Reading a minibinder interface on integration host factor

A leucine stands out from a helix of integration host factor from Thermoleophilia, with a glutamate and an arginine one turn before it and two alanines one turn after. This mix of oily and charged surface is part of the site for an 88-residue helical minibinder.

The target sequence: MNATATVAESTQVAATPQHLKALERANEVRLARAELKRRVASGELSVAEVVLSRPWEARSMAVSDLLMSQRRWGRTRCRKLLISIPITENKQVGTMTERQVLALAAAL

The starting binder: SRAERHIQRARWIFEVVRRVYREDPGLLSAFLDIAAAVVRKMDDRLLREGLLKAFRTIRETVRTPEELERALARHSEEIARALRRAAQ

A model of the two together, with the target as the first chain:
Amino acid sequence: MNATATVAESTQVAATPQHLKALERANEVRLARAELKRRVASGELSVAEVVLSRPWEARSMAVSDLLMSQRRWGRTRCRKLLISIPITENKQVGTMTERQVLALAAAL
Amino acid sequence: SRAERHIQRARWIFEVVRRVYREDPGLLSAFLDIAAAVVRKMDDRLLREGLLKAFRTIRETVRTPEELERALARHSEEIARALRRAAQ
């Protein structure tokens, strides 16, 4: 008879509701991105490494936001660099082409 | 942990090496040159030395996708072991 399958379905649904998982993931990204920015600002992690490796928490960051996490990097310096590659200001880290990645990492 | 963070840094870089080799192997030499320059500035000696050793091996010996996967697996494991041992 099928009583065992019914219990298994109930247990599965209660353990990981779809919308709670989405909220947990969004919060994980937000916290990891904040930590990444702190390490960039302190010099512990270079933007060139982030550009090369594109860790999961950085992929949806704007490249401009990542660049401006560095000390002494304001919008003007960021725009000059991105125009020279070229990369648009709102380009996401995860959507850069490999040639854009190499050119940006080399310029940093 | 600090060790696991550095192991993940290596894993991400190796995933990019794999992607470059698969999608545009003609860029691999340029990628390794730029990556080495970035890695030389890393703050962790074991991670830095392990990655630079891996890049040399890949440049000198890898000619096929199978050789790449063996080199990446070996160096990833060596780096992980060194970082975990140092953390004990």
């Amino acid at each position: 008879m099928n009583a065992t399958a019914t219990v298994a379905e109930s247990t599965q649904v209660a353990a990981t509701p779809q919308h709670l998982k989405a909220l947990e993931r969004a919060n994980e990204v937000r916290l990891a991105r904040a930590e990444l920015k702190r390490r960039v600002a302190s010099g512990e992690l270079s933007v060139a490494e982030v550009v090369l490796s594109r860790p999961w928490e950085a992929r949806s960051m704007a490249v401009s936001d990542l660049l401006m996490s560095q000390r002494r990097w304001g919008r003007t310096r960021c725009r000059k660099l991105l125009i020279s590659i070229p990369i648009t200001e709102n380009k996401q880290v995860g959507t850069m082409t490999e040639r854009q990645v190499l050119a940006l990492a080399a310029a940093l | 942990s600090r060790a696991e963070r550095h192991i993940q840094r290596a894993r991400w870089i190796f995933e990019v090496v794999r992607r470059v080799y698969r999608e545009d192997p003609g860029l691999l030499s340029a990628f390794l040159d730029i990556a080495a320059a970035v890695v030389r500035k890393m703050d962790d000696r074991l991670l830095r030395e392990g990655l630079l050793k891996a890049f040399r091996t890949i440049r000198e010996t890898v000619r096929t996708p199978e050789e790449l996967e063996r080199a990446l697996a070996r160096h990833s494991e060596e780096i992980a072991r060194a970082l975990r041992r140092a953390a004990q």

All structures and effects here come from predicting a complex and scoring its interface, and none is measured. Each design is made from, and compared with, the best so far, called the reference.

What happens with I34V, which trims a carbon from a binder isoleucine resting on that leucine, target Leu102, and on Ala105 and Ala106? The design scores far above the start and becomes the reference. Val34 touches the same three residues, so the contacts alone do not explain the gain. Perhaps the shorter side chain lets the binder's second helix sit more comfortably against the alanines.

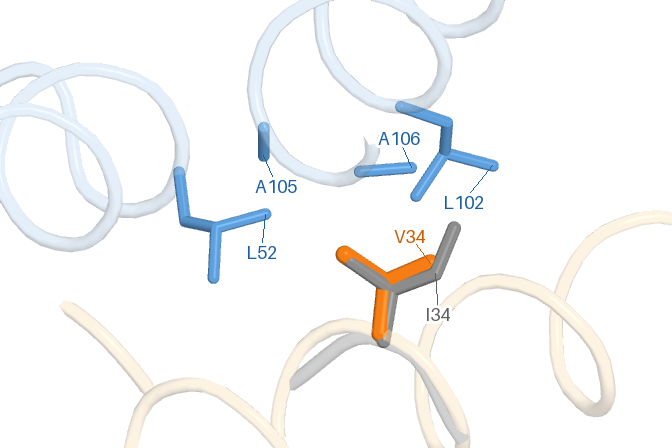
I34V, with the old side chain gray, the new one orange, and target Leu52, Leu102, Ala105 and Ala106 blue. Throughout, dashed lines are the polar contacts of just the one model drawn; the description keeps to bonds found in a majority of the models.

How does L27R fare, putting a charge where a second-helix leucine lies against target Glu98, Arg99 and Leu102? Predicted binding is much weaker, and Leu27 stays. The binder adopts a different pose, in which Arg27 finds no lasting partner. In this version of the binder, the leucine apparently helps hold the pose.

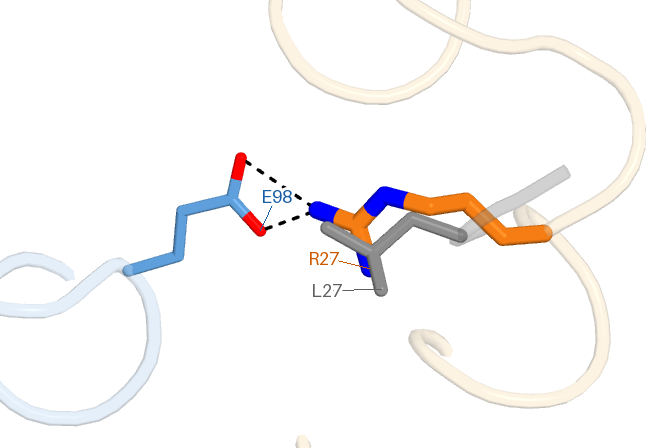
L27R in an overlay of the two binders, with target Glu98.

What about I13L/D43R, given that binder Ile13 only grazes target Glu49 and Ser53, and Asp43, in a binder loop, has no regular contact? The pair scores above the reference, and both mutations are carried forward. Leu13 rests on Ser53, while Arg43 hydrogen-bonds to the backbone of target Ser42 and Gly43 and lies against Gly43 and Glu44. Either mutation could be responsible.

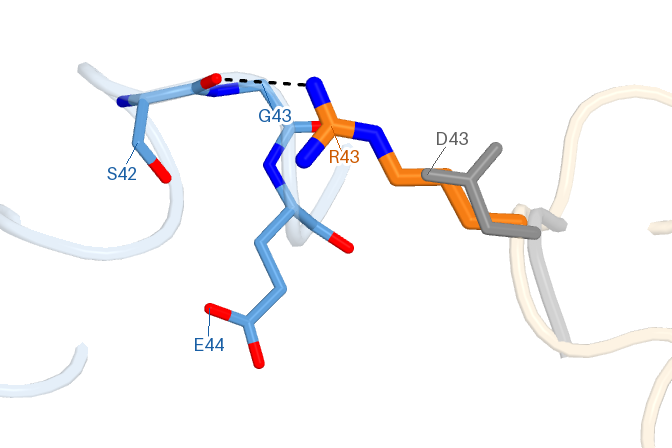
D43R with target Ser42, Gly43 and Glu44.

What does V38W do to the second helix, where the valine meets target Ala48, Glu49 and Leu52? This design falls far below the reference. It cannot be placed on the target with confidence, so there are no new contacts to read. Tryptophan's double ring is probably too large for the space.

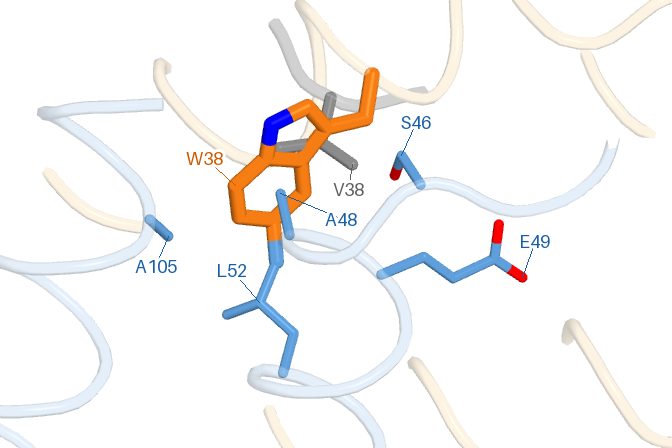
V38W with target Ser46, Ala48, Glu49, Leu52 and Ala105.

And V34Q, which brings a longer, polar side chain to the valine's place on target Leu102, Ala105 and Ala106? Predicted binding weakens sharply. The pose shifts, Gln34 touches target Arg99 instead, and binder Arg5 and Arg9 lose their respective contacts with target Arg39 and Glu49. An amide likely suits this small nonpolar patch poorly.

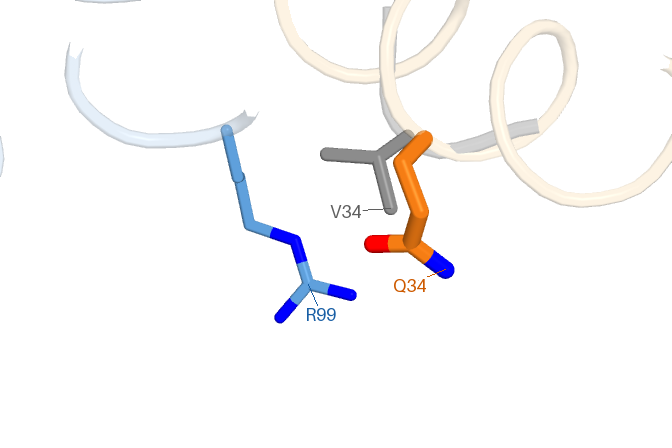
V34Q in an overlay of the two binders, with target Arg99.

Binder Arg5, on the first helix, lies against the like-charged target Arg39 and forms a salt bridge with Glu44, so what does reversing its charge with R5D do? The design scores about level with the reference and is not kept. Asp5 pairs with Arg39 but sits near Glu44, and binder Arg9 now comes close to Arg39. The attractions and repulsions may simply cancel.

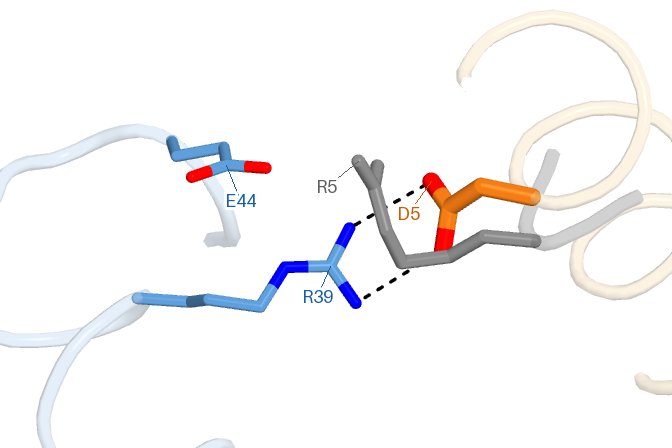
R5D with target Arg39 and Glu44.

What follows from T61V, at a third-helix threonine with no consistent target contact? Predicted binding hardly moves, and the reference stands. Val61 also stays clear of the target, which probably explains why swapping a hydroxyl for a methyl matters so little.

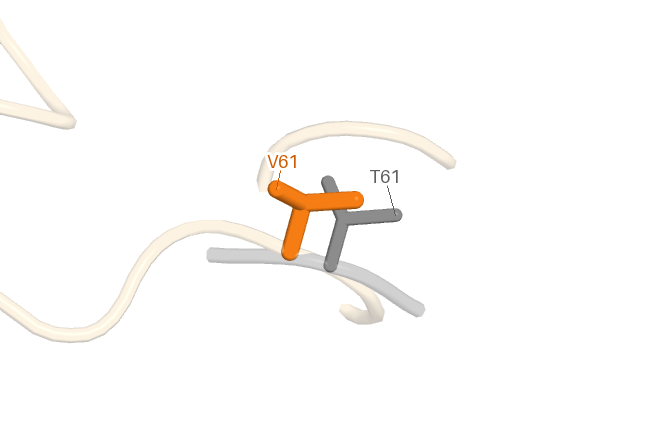
T61V, with no target residue close enough to be drawn.

How does D24T/F31K compare, when binder Asp24 forms a salt bridge from a loop to target Arg99, and Phe31 on the second helix covers target Leu52 and Leu102? It scores below the reference. Thr24 has no stable partner, Lys31 pairs with target Glu98 and touches Leu102 but not Leu52, and binder Leu27 loses Leu102. The cost could come from the missing aromatic ring, the broken bridge to Arg99, or both.

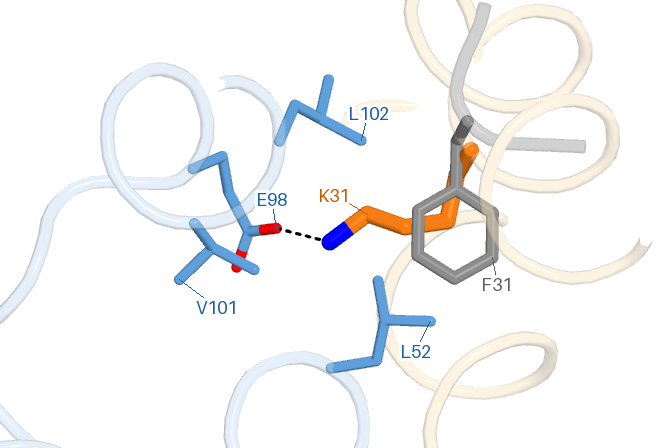
F31K with target Leu52, Glu98, Val101 and Leu102.

What is the effect of V16G, which removes a first-helix side chain that rests on target Ser53? Predicted binding is stronger, and this design becomes the reference. Gly16 only brushes Leu52 and Ser53, but binder Arg9 and Trp12 now reach target Leu45, and Trp12 also meets Ser53. Binder Leu13, Met42 and Arg43 give up contacts in exchange. Glycine usually costs a helix some stability, yet here the room it leaves may let its neighbors settle better.

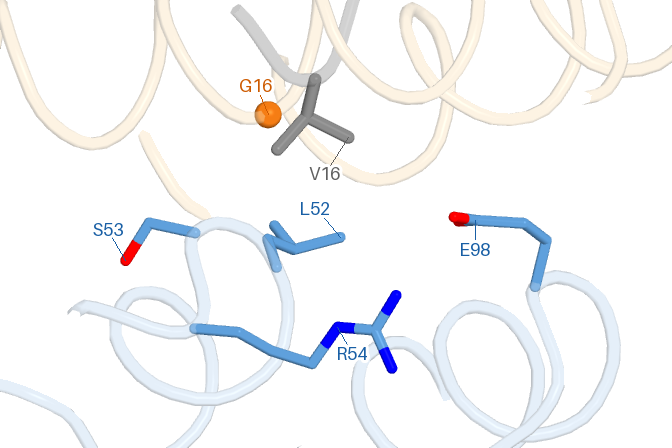
V16G with target Leu52, Ser53, Arg54 and Glu98.

What does L27R do in this reference, where the leucine still touches target Glu98, Arg99 and Leu102? This time the score is essentially unchanged, and Leu27 is retained. Arg27 lies against all three residues, presumably using its long hydrocarbon stem. The mutations adopted since the earlier attempt may steady the pose enough to accommodate it, so a mutation's effect can depend on the rest of the binder.

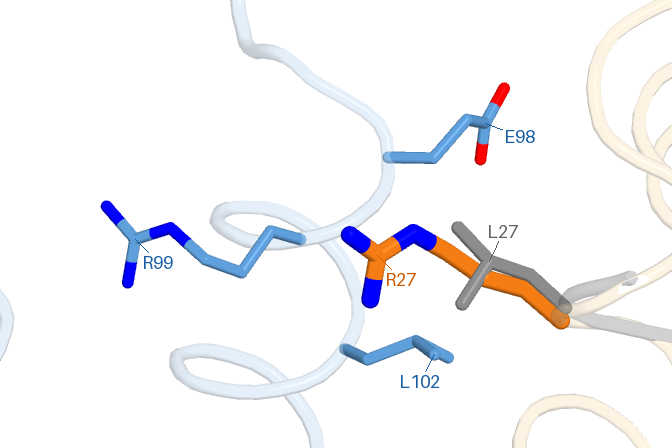
L27R with target Glu98, Arg99 and Leu102.

Binder Arg19 hydrogen-bonds to the backbone of target Leu52, lies beside Arg54 and forms a salt bridge with Glu98, while Val34 sits on target Leu102, Ala105 and Ala106. What comes of changing both with R19Q/V34W? The design scores far below the reference and has no reliable pose. Crowding at position 34 and loss of the arginine's charge are both plausible causes, and the pair cannot separate them.

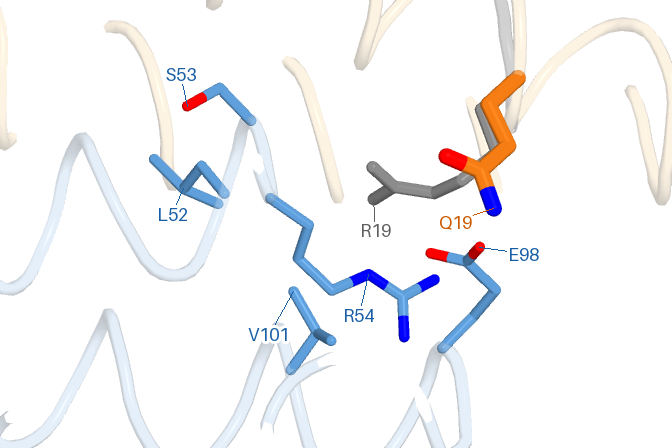
R19Q in an overlay, with target Leu52, Ser53, Arg54, Glu98 and Val101.

Where does R5H land, replacing the arginine that touches target Arg39 and pairs with Glu44? It comes out about even with the reference, which stays. His5 rests on Arg39 and hydrogen-bonds both to it and to the backbone of Glu44. These bonds may make up for the lost salt bridge.

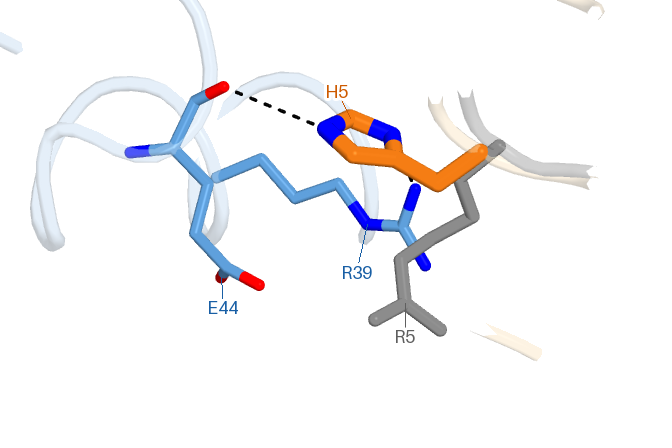
R5H with target Arg39 and Glu44.

What of V38H, a single polar ring in place of the valine on target Ala48, Glu49 and Leu52? Predicted binding is about the same, and Val38 remains. His38 touches Ala48 and Leu108 and hydrogen-bonds to the backbone of target Ala105, while binder Met42 picks up target Glu49. Histidine seems small enough to find an alternative fit where tryptophan does not.

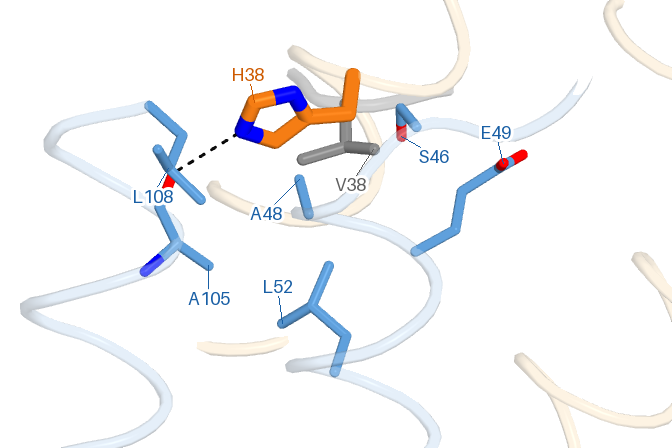
V38H with target Ser46, Ala48, Glu49, Leu52, Ala105 and Leu108.

Binder Ala30 just skims target Leu102, and the binder's own Glu49, on the third helix, has no persistent contact, so how does A30E/E49R do? It scores much like the reference and is set aside. Glu30 now lies against Leu102, and Arg49 stays off the target. A charged side chain probably gains little from meeting a leucine.

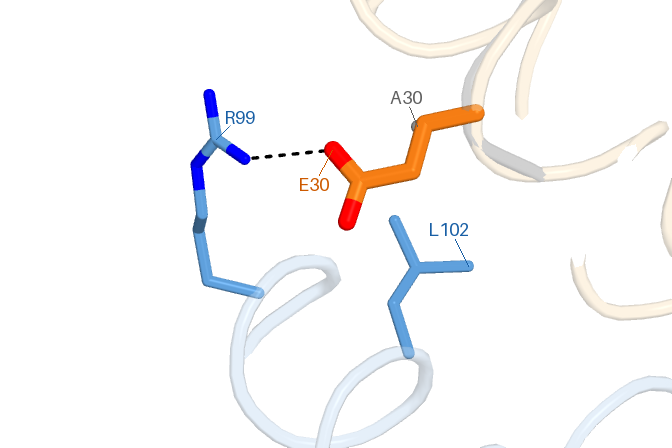
A30E with target Arg99 and Leu102.

What if R5L puts a nonpolar side chain where the arginine meets target Arg39 and Glu44? There is no real change in predicted binding, and Arg5 stays. Leu5 keeps the contact with Arg39 and gives up the salt bridge, suggesting that this bridge adds little overall.

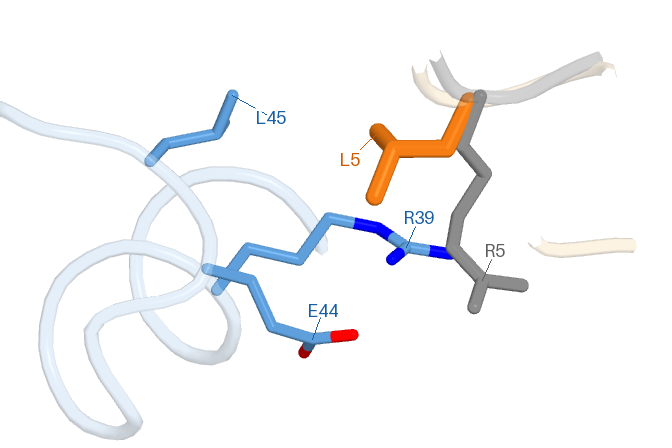
R5L with target Arg39, Glu44 and Leu45.

Binder Leu13 now rests on target Glu49 and Leu52, and Arg19 engages target Leu52, Arg54 and Glu98. How does the first helix take L13E/R19W? Predicted binding is far weaker, with no trustworthy pose. Glu13 would bring a negative charge next to target Glu49, and Trp19 would trade a salt bridge for bulk, but neither can be blamed alone.

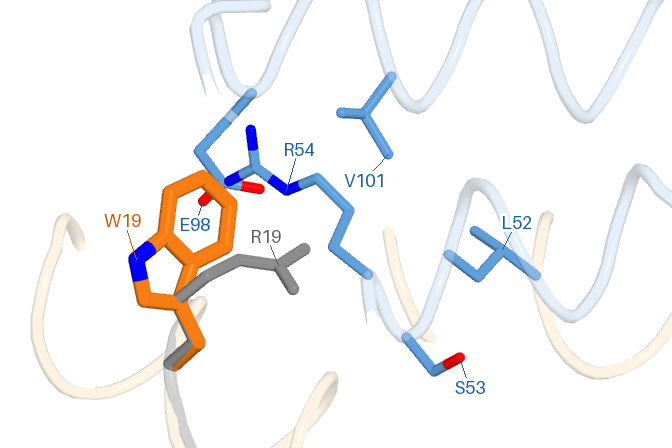
R19W in an overlay, with target Leu52, Ser53, Arg54, Glu98 and Val101.

What does T61V/E67D bring, at binder positions on the third and fourth helices that make no regular target contact? The design scores on a par with the reference and is not adopted. Neither new residue engages the target, which is the likely reason.

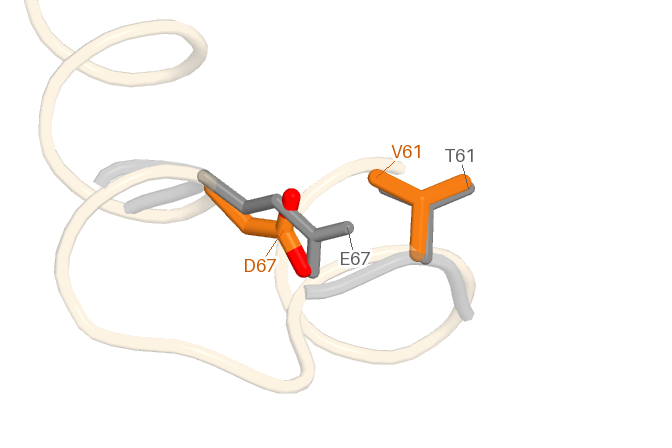
T61V/E67D, with no target residue close enough to be drawn.

The best design overall carries I13L/V16G/I34V/D43R. It scores far above the start, and its interface is predicted with confidence.

Its sequence: SRAERHIQRARWLFEGVRRVYREDPGLLSAFLDVAAAVVRKMRDRLLREGLLKAFRTIRETVRTPEELERALARHSEEIARALRRAAQ

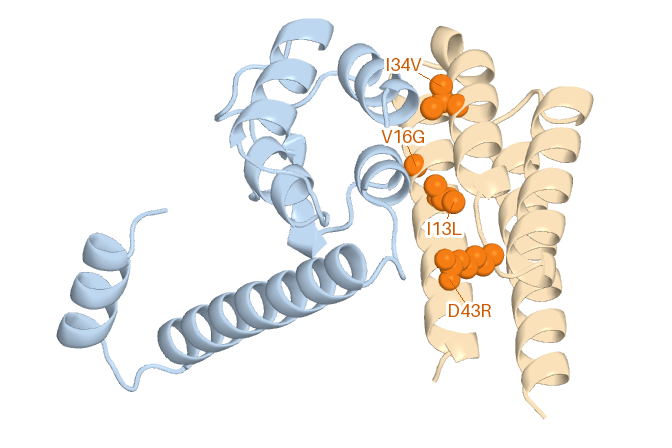
The whole final complex, with the target pale blue, the binder pale orange and the side chains that differ from the start as orange spheres.

The predictions favor a binder that lays two helices across target Leu52 and Leu102. On the second helix, Leu27, Phe31, Val34 and Val38 supply a nonpolar face. Position 34 shows the clearest preference, with compact valine far ahead of both isoleucine and glutamine. Position 38 accepts valine or histidine but not tryptophan, and leucine is safer than arginine at 27. Phe31 and the nearby loop's Asp24 are worth keeping, although they are changed only together.

On the first helix, the predictions favor glycine over valine at 16, with Trp12 spread over target Leu36, Leu45, Ser53 and Pro55, and Arg9 paired with target Glu49. Leu13 and the loop's Arg43 help as a pair, though Arg43 is not among the final contacts. Arg19 links the backbone of target Leu52 to Glu98, and both designs that replace it score far lower, each with a second mutation that may share the blame. Position 5 tolerates varied chemistry, and the mutations away from the interface make little difference. The main things to avoid are excess bulk where the helices meet the target and a long polar side chain on the patch formed by Leu102, Ala105 and Ala106.